Consider a protein surface where oily side chains, leucine, methionine and isoleucine, lie among charged glutamates and an arginine, spread over helices and loops. A binder has to cover the oily parts without stranding the polar groups that it takes out of water. That is the problem posed by our target, a Ppx/GppA phosphatase C-terminal domain-containing protein from a Verrucomicrobiota bacterium. Every structure and binding effect we discuss is computed, and none is measured.

Here is the target: MNAQSAREEVLALMQMLEEEPHHVQHVALLAVQLFDALEDLHGLGDHDRLILEAAAMLHDIGWSAAPSGKGHHRESARIIRQHGWQHFSPDSVNLMAEVARYHRKSLPDLEHEDFAALSPAERLRVQQLAAMLRIADGLDRGHQQHIIHLSAKLFPGRIVIHFRSPRPASREIAAATRKADLARAVFQSEIVFAPDPGMQLRAKP

And here is the starting binder, a nanobody: DVQLVESGGGLVQPGGSLRLSCAASESILSTYSMAWYRQGPGEQRELVAVIKPSGKIVYADSVKGRFTISRDNAKNMVYLLMSNLRPEDTAVYYCNRIGYDPWGQGTQVTVSS

Predicted complex (target, then binder):
């Protein structure tokens, strides 16, 4: 599989359906930075990184099919599954769809048919990827791209995510803290957000 | 389920024009995005054009400037005006509510000299 061609295919679909392309592109950037920062924890490879990036780019396309916004995450998954992909295998498409489905609301659950249909290994991959996507989506809660960089330090039972934000980001941090639910469960760790030590912030709390 | 019936396909020479129609069985066009897809022989469906409830329109790069999507909400109709047709536009064309089952039978467009 050619990763560049796969990214171009994802971008084309996103551009056709997405109402806020800057938001989803930024969420994809943050998600991938978090993926890289947590590599020693999850041990996932380059293909999973691509699935996360793709799912992040496409996580909100369901608004095109859900005019009230209700259930847009499930509609995003449906659109991903029904799109005629040339550069993703059917198995990869199923993972992308599930990761996008779980970017908000309830956590992955065996009572959910599409999640239950995955193998145990695939379920774990979806849980790890969706955990990172949920945090990244929360970090752009305001759709203003205030958080521009992420890194992390890993400790026994605790993950410290360092963020760089030239502007005040308390709203984004609050949202990301609430959306760290899956990450706490799947990584069995406390999740803490702290400013990058070398970062100067413009606004005060 | 909403029924979608495509029509207006046919055989046309390169550089020619066709206007496709899509009739929806229910009043959905002010509520949902509607799209045209196409599928060539042995190929997967390709998203070609989208019209959103707001009236915003987006085209795939392959057809931009040559195809025009439009709608008539009162008649539950979606249209695709195809101009300057090329052999690579040969496909079955489908109207759909953004990948929602069921799909219609489609309408065949063949561009050949």

We number sequentially along each chain, without an antibody numbering scheme. At the outset, the binder's CDR1 meets target S64 and P67, its CDR2 meets M16, L17 and E19, and its CDR3 meets L17, R78 and I79. Framework residues add contacts with target M16, L17, G84 and W85. A script chooses the replacements and applies them to the running best, against which we compare each design.

## Design 1: Y32W and G99A

If this binder is edited by Y32W and G99A, it is predicted to bind the target more strongly. In CDR1, the tyrosine rests on target P67, while the larger tryptophan also reaches A65. In CDR3, alanine keeps the glycine's backbone hydrogen bond to target R78 and adds contact with Q82. Either addition could explain the gain. This becomes the running best.

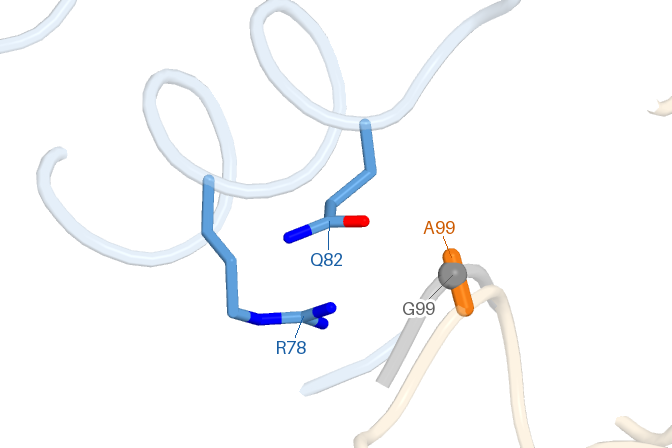
G99A beside target R78 and Q82, with the old side chain in gray, the new one in orange and target residues in blue. These views use one predicted model apiece and draw its polar contacts as dashes; the text counts only contacts that most of the models share.

## Design 2: S33K and V58P

Following S33K and V58P, the modelled complex is less stable. The CDR1 serine hydrogen-bonds to the backbone of target S64, whereas the long lysine reaches the backbone of L17 and W63. Proline in CDR2 still touches target M16, as valine did. But binder T31, W32 and K52 lose their packing against target P67, A65 and E19, respectively, which may outweigh the new bonds. We keep neither replacement.

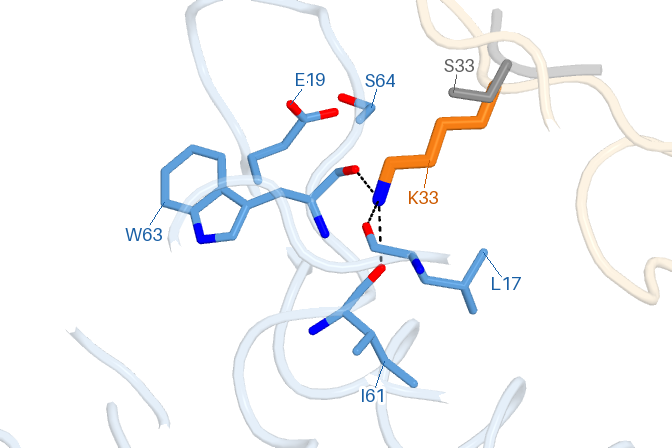
S33K with target L17, E19, I61, W63 and S64.

## Design 3: I98Q and Y100F

For I98Q with Y100F, the computation gives much weaker binding. In the running best, binder I98 lies against target L17 and I79, while binder Y100 leans on R78 and hydrogen-bonds to E75 and the backbone of A65. The variant cannot be placed reliably, so we have no new contacts to read. Putting an amide on an oily patch and removing the tyrosine's hydroxyl could both be costly. We drop the pair.

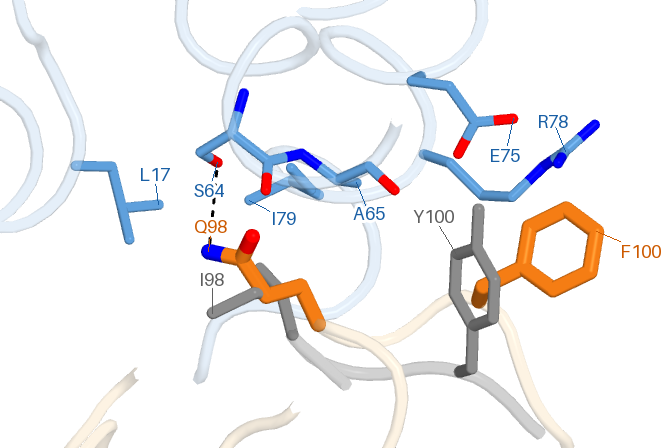
I98Q and Y100F with target L17, S64, A65, E75, R78 and I79.

## Design 4: S33V

In this binder, S33V reduces predicted binding. Valine touches target S64 but gives up the serine's hydrogen bond. Binder A99 gains contact with target I79, yet T31 leaves target P67, W32 leaves A65, and I98 loses its backbone bond to R78. The disturbance seems to spread across two loops, and serine stays for now.

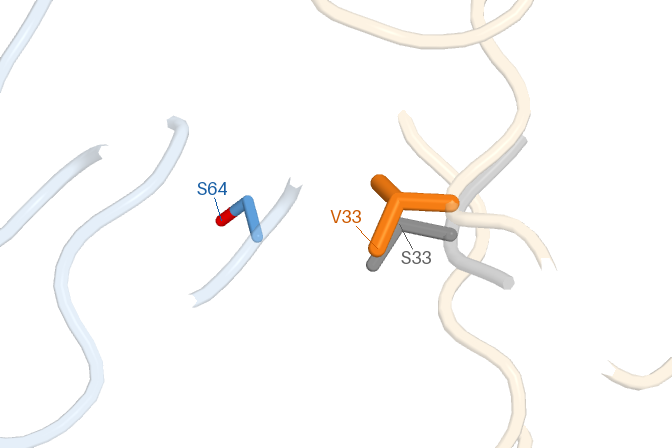
S33V next to target S64.

## Design 5: Y100R

Introduced into the binder, Y100R improves the computed affinity. Arginine preserves both the hydrogen bond to the backbone of target A65 and the packing on R78. With target E75, a neutral hydrogen bond becomes a salt bridge. That pairing presumably outweighs the repulsion from nearby target R78. We carry R100 forward.

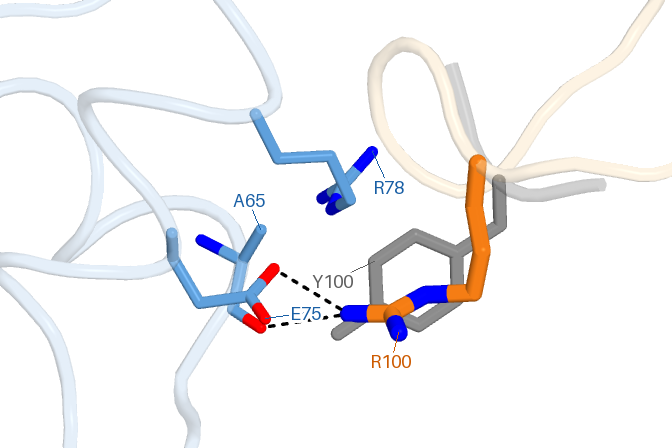
Y100R among target A65, E75 and R78.

## Design 6: K56F and I98L

With K56F and I98L, we expect the binder to hold the target far less strongly. The CDR2 lysine only grazes target E19, and phenylalanine finds no lasting partner. Binder I98 touches target L17, A65 and I79; leucine keeps the first two and the backbone bond to R78, but trades I79 for S64. Losing that hydrophobic contact may matter, though so may losing a positive charge near E19. Neither replacement stays.

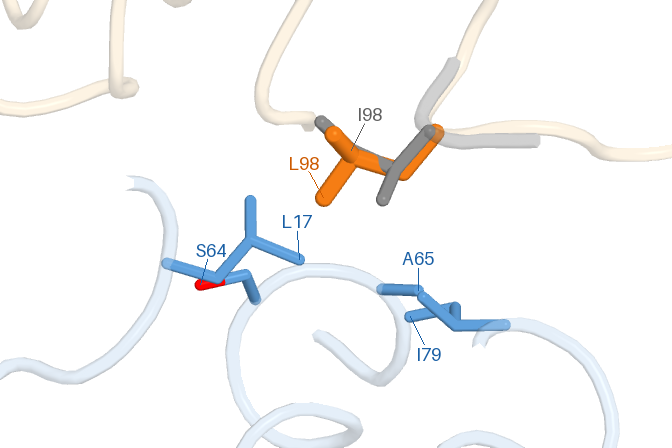
I98L with target L17, S64, A65 and I79.

## Design 7: T31A and I98V

After T31A and I98V, the complex is predicted to be less stable. Alanine in CDR1 hardly reaches target P67, on which threonine packs. Valine retains all of the isoleucine's partners, with one carbon fewer to offer them. Both replacements shrink a side chain, so looser packing is a plausible cause. The running best stands.

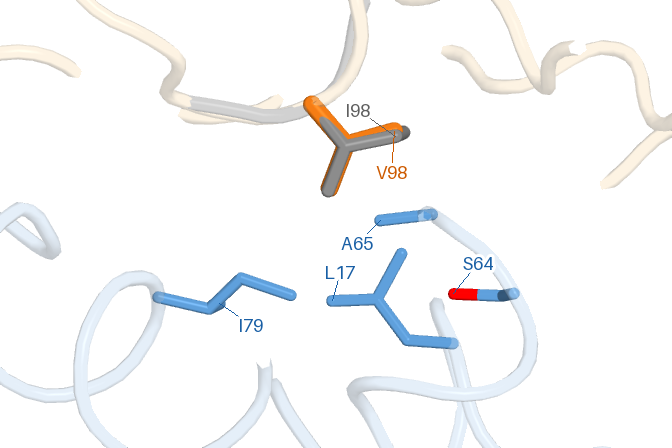
I98V with target L17, S64, A65 and I79.

## Design 8: S33V and Y59M

Computed for S33V with Y59M: tighter binding to the target. Again, valine exchanges a hydrogen bond for packing on target S64. Methionine in CDR2, like the tyrosine before it, only brushes target M16, and binder I98 loses contact with A65. These contacts do not explain the gain. Notice that S33V alone lowers predicted binding in design 4, but it now has both M59 and R100 for company, so context may matter. Both replacements join the running best.

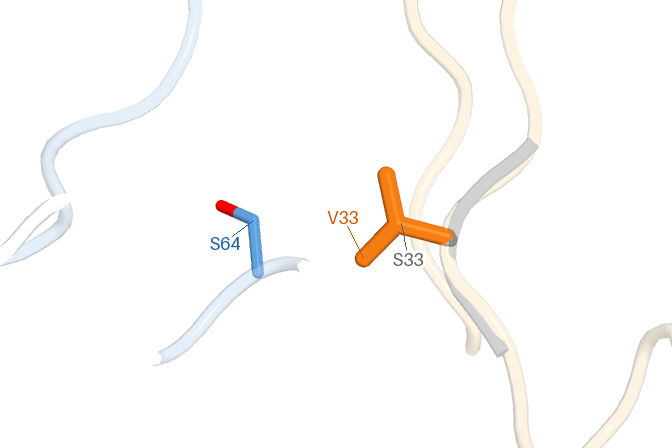
S33V beside target S64.

## Design 9: T31R and R100N

Together, T31R and R100N sharply reduce predicted binding. Arginine at binder position 31 makes little of the threonine's contact with target P67. The short, neutral asparagine at 100 loses the E75 salt bridge and the A65 hydrogen bond, and merely skims target R78 and Q82. Both loops appear to loosen their hold, and we discard the pair.

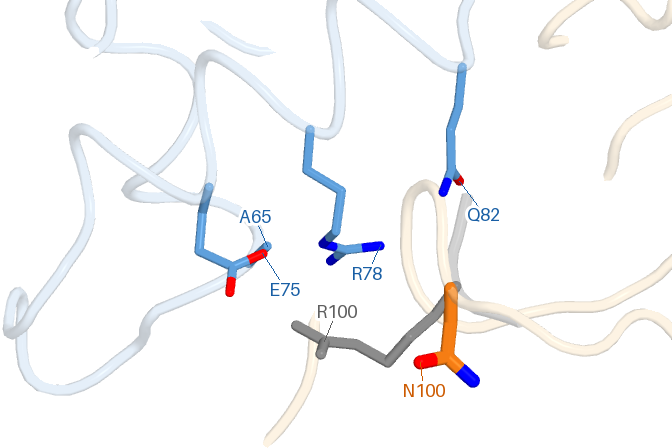
R100N with target A65, E75, R78 and Q82.

## Design 10: T31P and R100N

Introducing T31P and R100N leaves the modelled affinity badly compromised. This time, binder position 31 still packs on target P67, and framework Q44 gains a hydrogen bond to the backbone of target W85. Asparagine rests on target R78 but again misses E75 and A65. That shared loss points toward R100N, although neither design tests it alone. We keep T31 and R100.

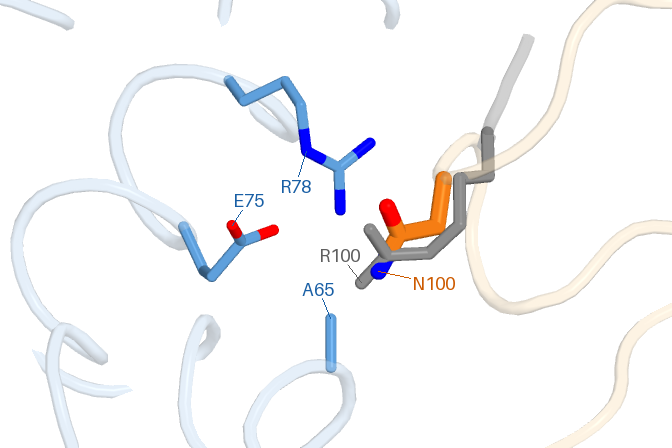
R100N with target A65, E75 and R78.

## Design 11: V50Y and R100W

If we make V50Y and R100W, the binder is expected to bind much less strongly. In the running best, V50 of CDR2 touches target M16, and R100 pairs with target E75. The variant has no dependable placement. Two bulky rings might crowd the interface, and tryptophan cannot form a salt bridge, but we cannot separate these possibilities. Both are set aside.

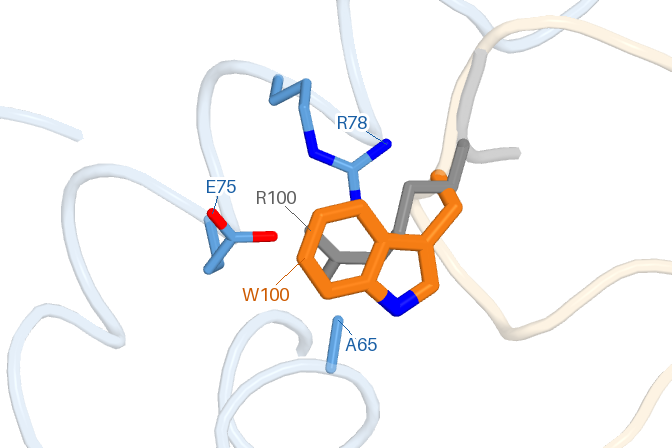
R100W laid onto the earlier design's pose, with target A65, E75 and R78.

## Design 12: D101E

Following D101E, the computed complex is about equally stable. Neither acid at this CDR3 position makes a persistent contact with the target, so an extra methylene with the same charge probably has little to affect. We retain aspartate.

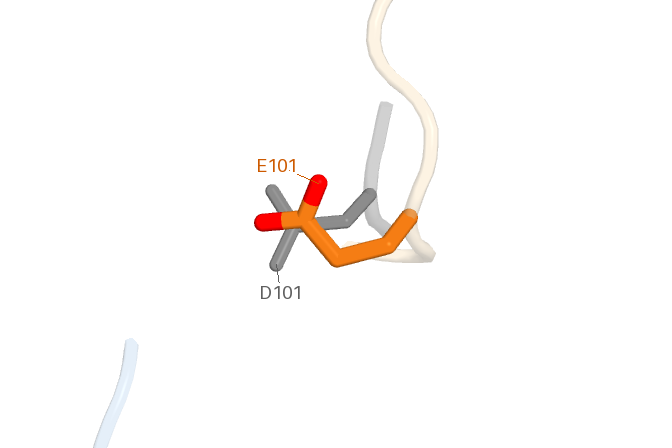
D101E, with no target residue close enough to be drawn.

## Design 13: V33K and V58M

For V33K with V58M, the prediction is far weaker binding. Lysine keeps the valine's packing on target S64, adds a hydrogen bond there, and forms a salt bridge with E19. Methionine maintains contact with target M16, and binder Q44 gains a backbone bond to target W85. The contacts look richer and do not account for the loss. Perhaps taking lysine out of water costs more than it returns, or position 58 prefers valine. Both valines stay.

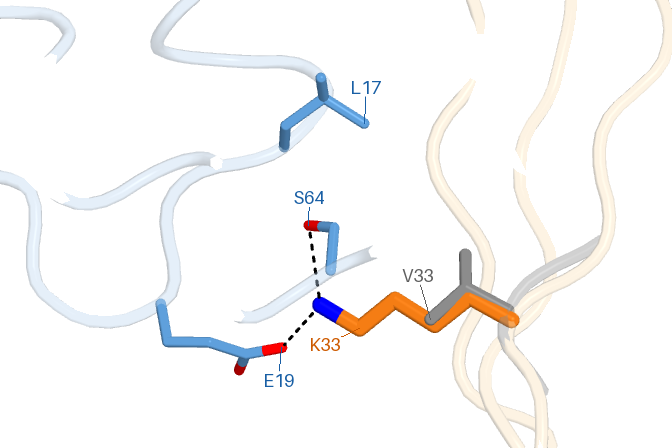
V33K with target L17, E19 and S64.

## Design 14: T31I and K52R

In this binder, T31I and K52R boost predicted binding. Isoleucine replaces threonine against target P67, offering the ring a more hydrophobic neighbor. In CDR2, arginine keeps the lysine's packing and salt bridge with target E19, while adding hydrogen bonds to S64 and the backbone of L17. Its branched, charged head is well suited to serving several partners. Binder I98 also regains target A65. We cannot divide the credit, and we carry both forward.

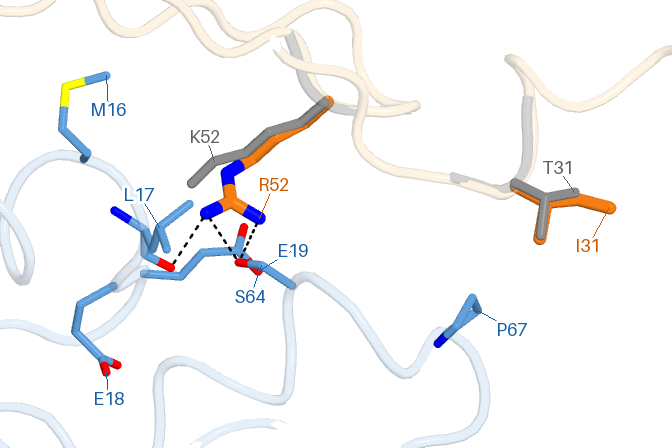
K52R and T31I with target M16, L17, E18, E19, S64 and P67.

## Design 15: R100Y

Introduced on its own, R100Y lowers the computed affinity. The restored tyrosine only skirts target R78 and Q82, and the links to E75 and A65 disappear. Binder I98 and A99 pick up target S64 and I79, respectively, but I98 loses its backbone bond to R78 and A99 leaves Q82. Together with design 5, this suggests that arginine helps hold CDR3 in place. R100 remains.

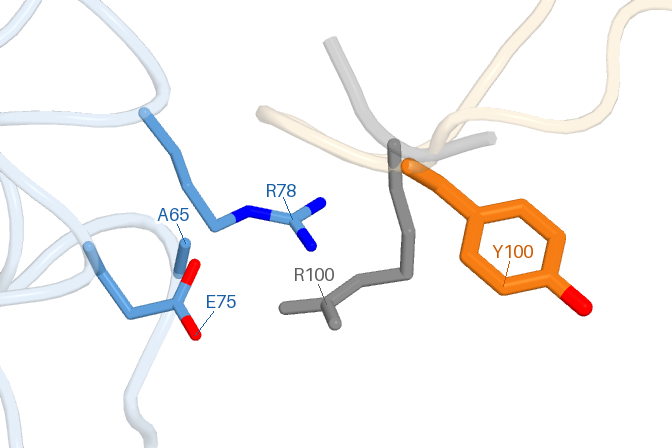
R100Y with target A65, E75 and R78.

## Design 16: R97V and I98E

Edited by R97V and I98E, the binder is predicted to bind far less strongly. In the running best, R97 of CDR3 makes only slight contact with target A65, while I98 covers L17, A65 and I79. No trustworthy pose emerges for the variant. Burying a carboxylate on that patch would probably be expensive, though removing R97 may also contribute. We keep neither.

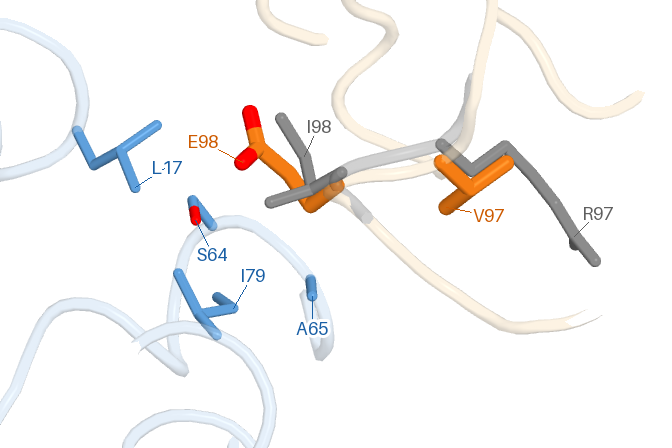
I98E and R97V with target L17, S64, A65 and I79.

## What the target asks of a binder

Our best overall is design 14, carrying T31I, Y32W, S33V, K52R, Y59M, G99A and Y100R. Its interface is modelled with confidence, and its predicted binding is far stronger than that of the starting nanobody.

Here is its sequence: DVQLVESGGGLVQPGGSLRLSCAASESILSIWVMAWYRQGPGEQRELVAVIRPSGKIVMADSVKGRFTISRDNAKNMVYLLMSNLRPEDTAVYYCNRIARDPWGQGTQVTVSS

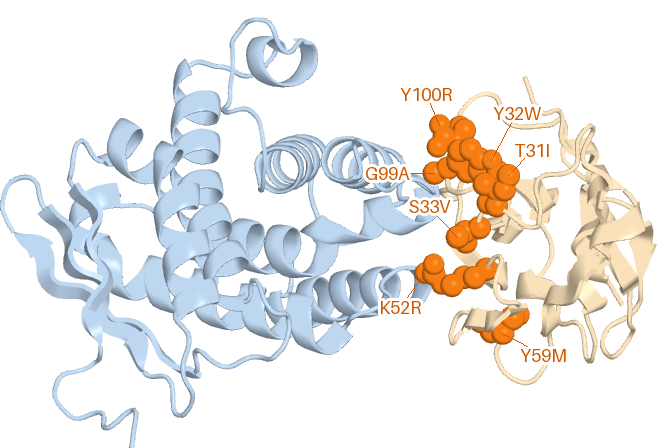
The final complex, with the target in pale blue, the binder in pale orange and side chains that differ from the start as orange spheres.

The predictions favor hydrophobic packing supported by two arginines. Binder I98 covers target L17, A65 and I79, and it joins the small A99 in making backbone bonds to R78. Binder I31 and W32 supply nonpolar surface for target P67, while L47, V58 and A60 cover M16. Binder R100 pairs with target E75 and the backbone of A65, and R52 links E19, S64 and the backbone of L17. Of these choices, R100 has the clearest support, because it is tested alone. Valine at binder position 33, against target S64, is favored only in context.

The predictions discourage giving up arginine at 100, exchanging isoleucine at 98 even for a close relative, and putting lysine at 33 or replacing valine at 58. Apart from R100, those warnings rest wholly on paired replacements, so treat them as tentative.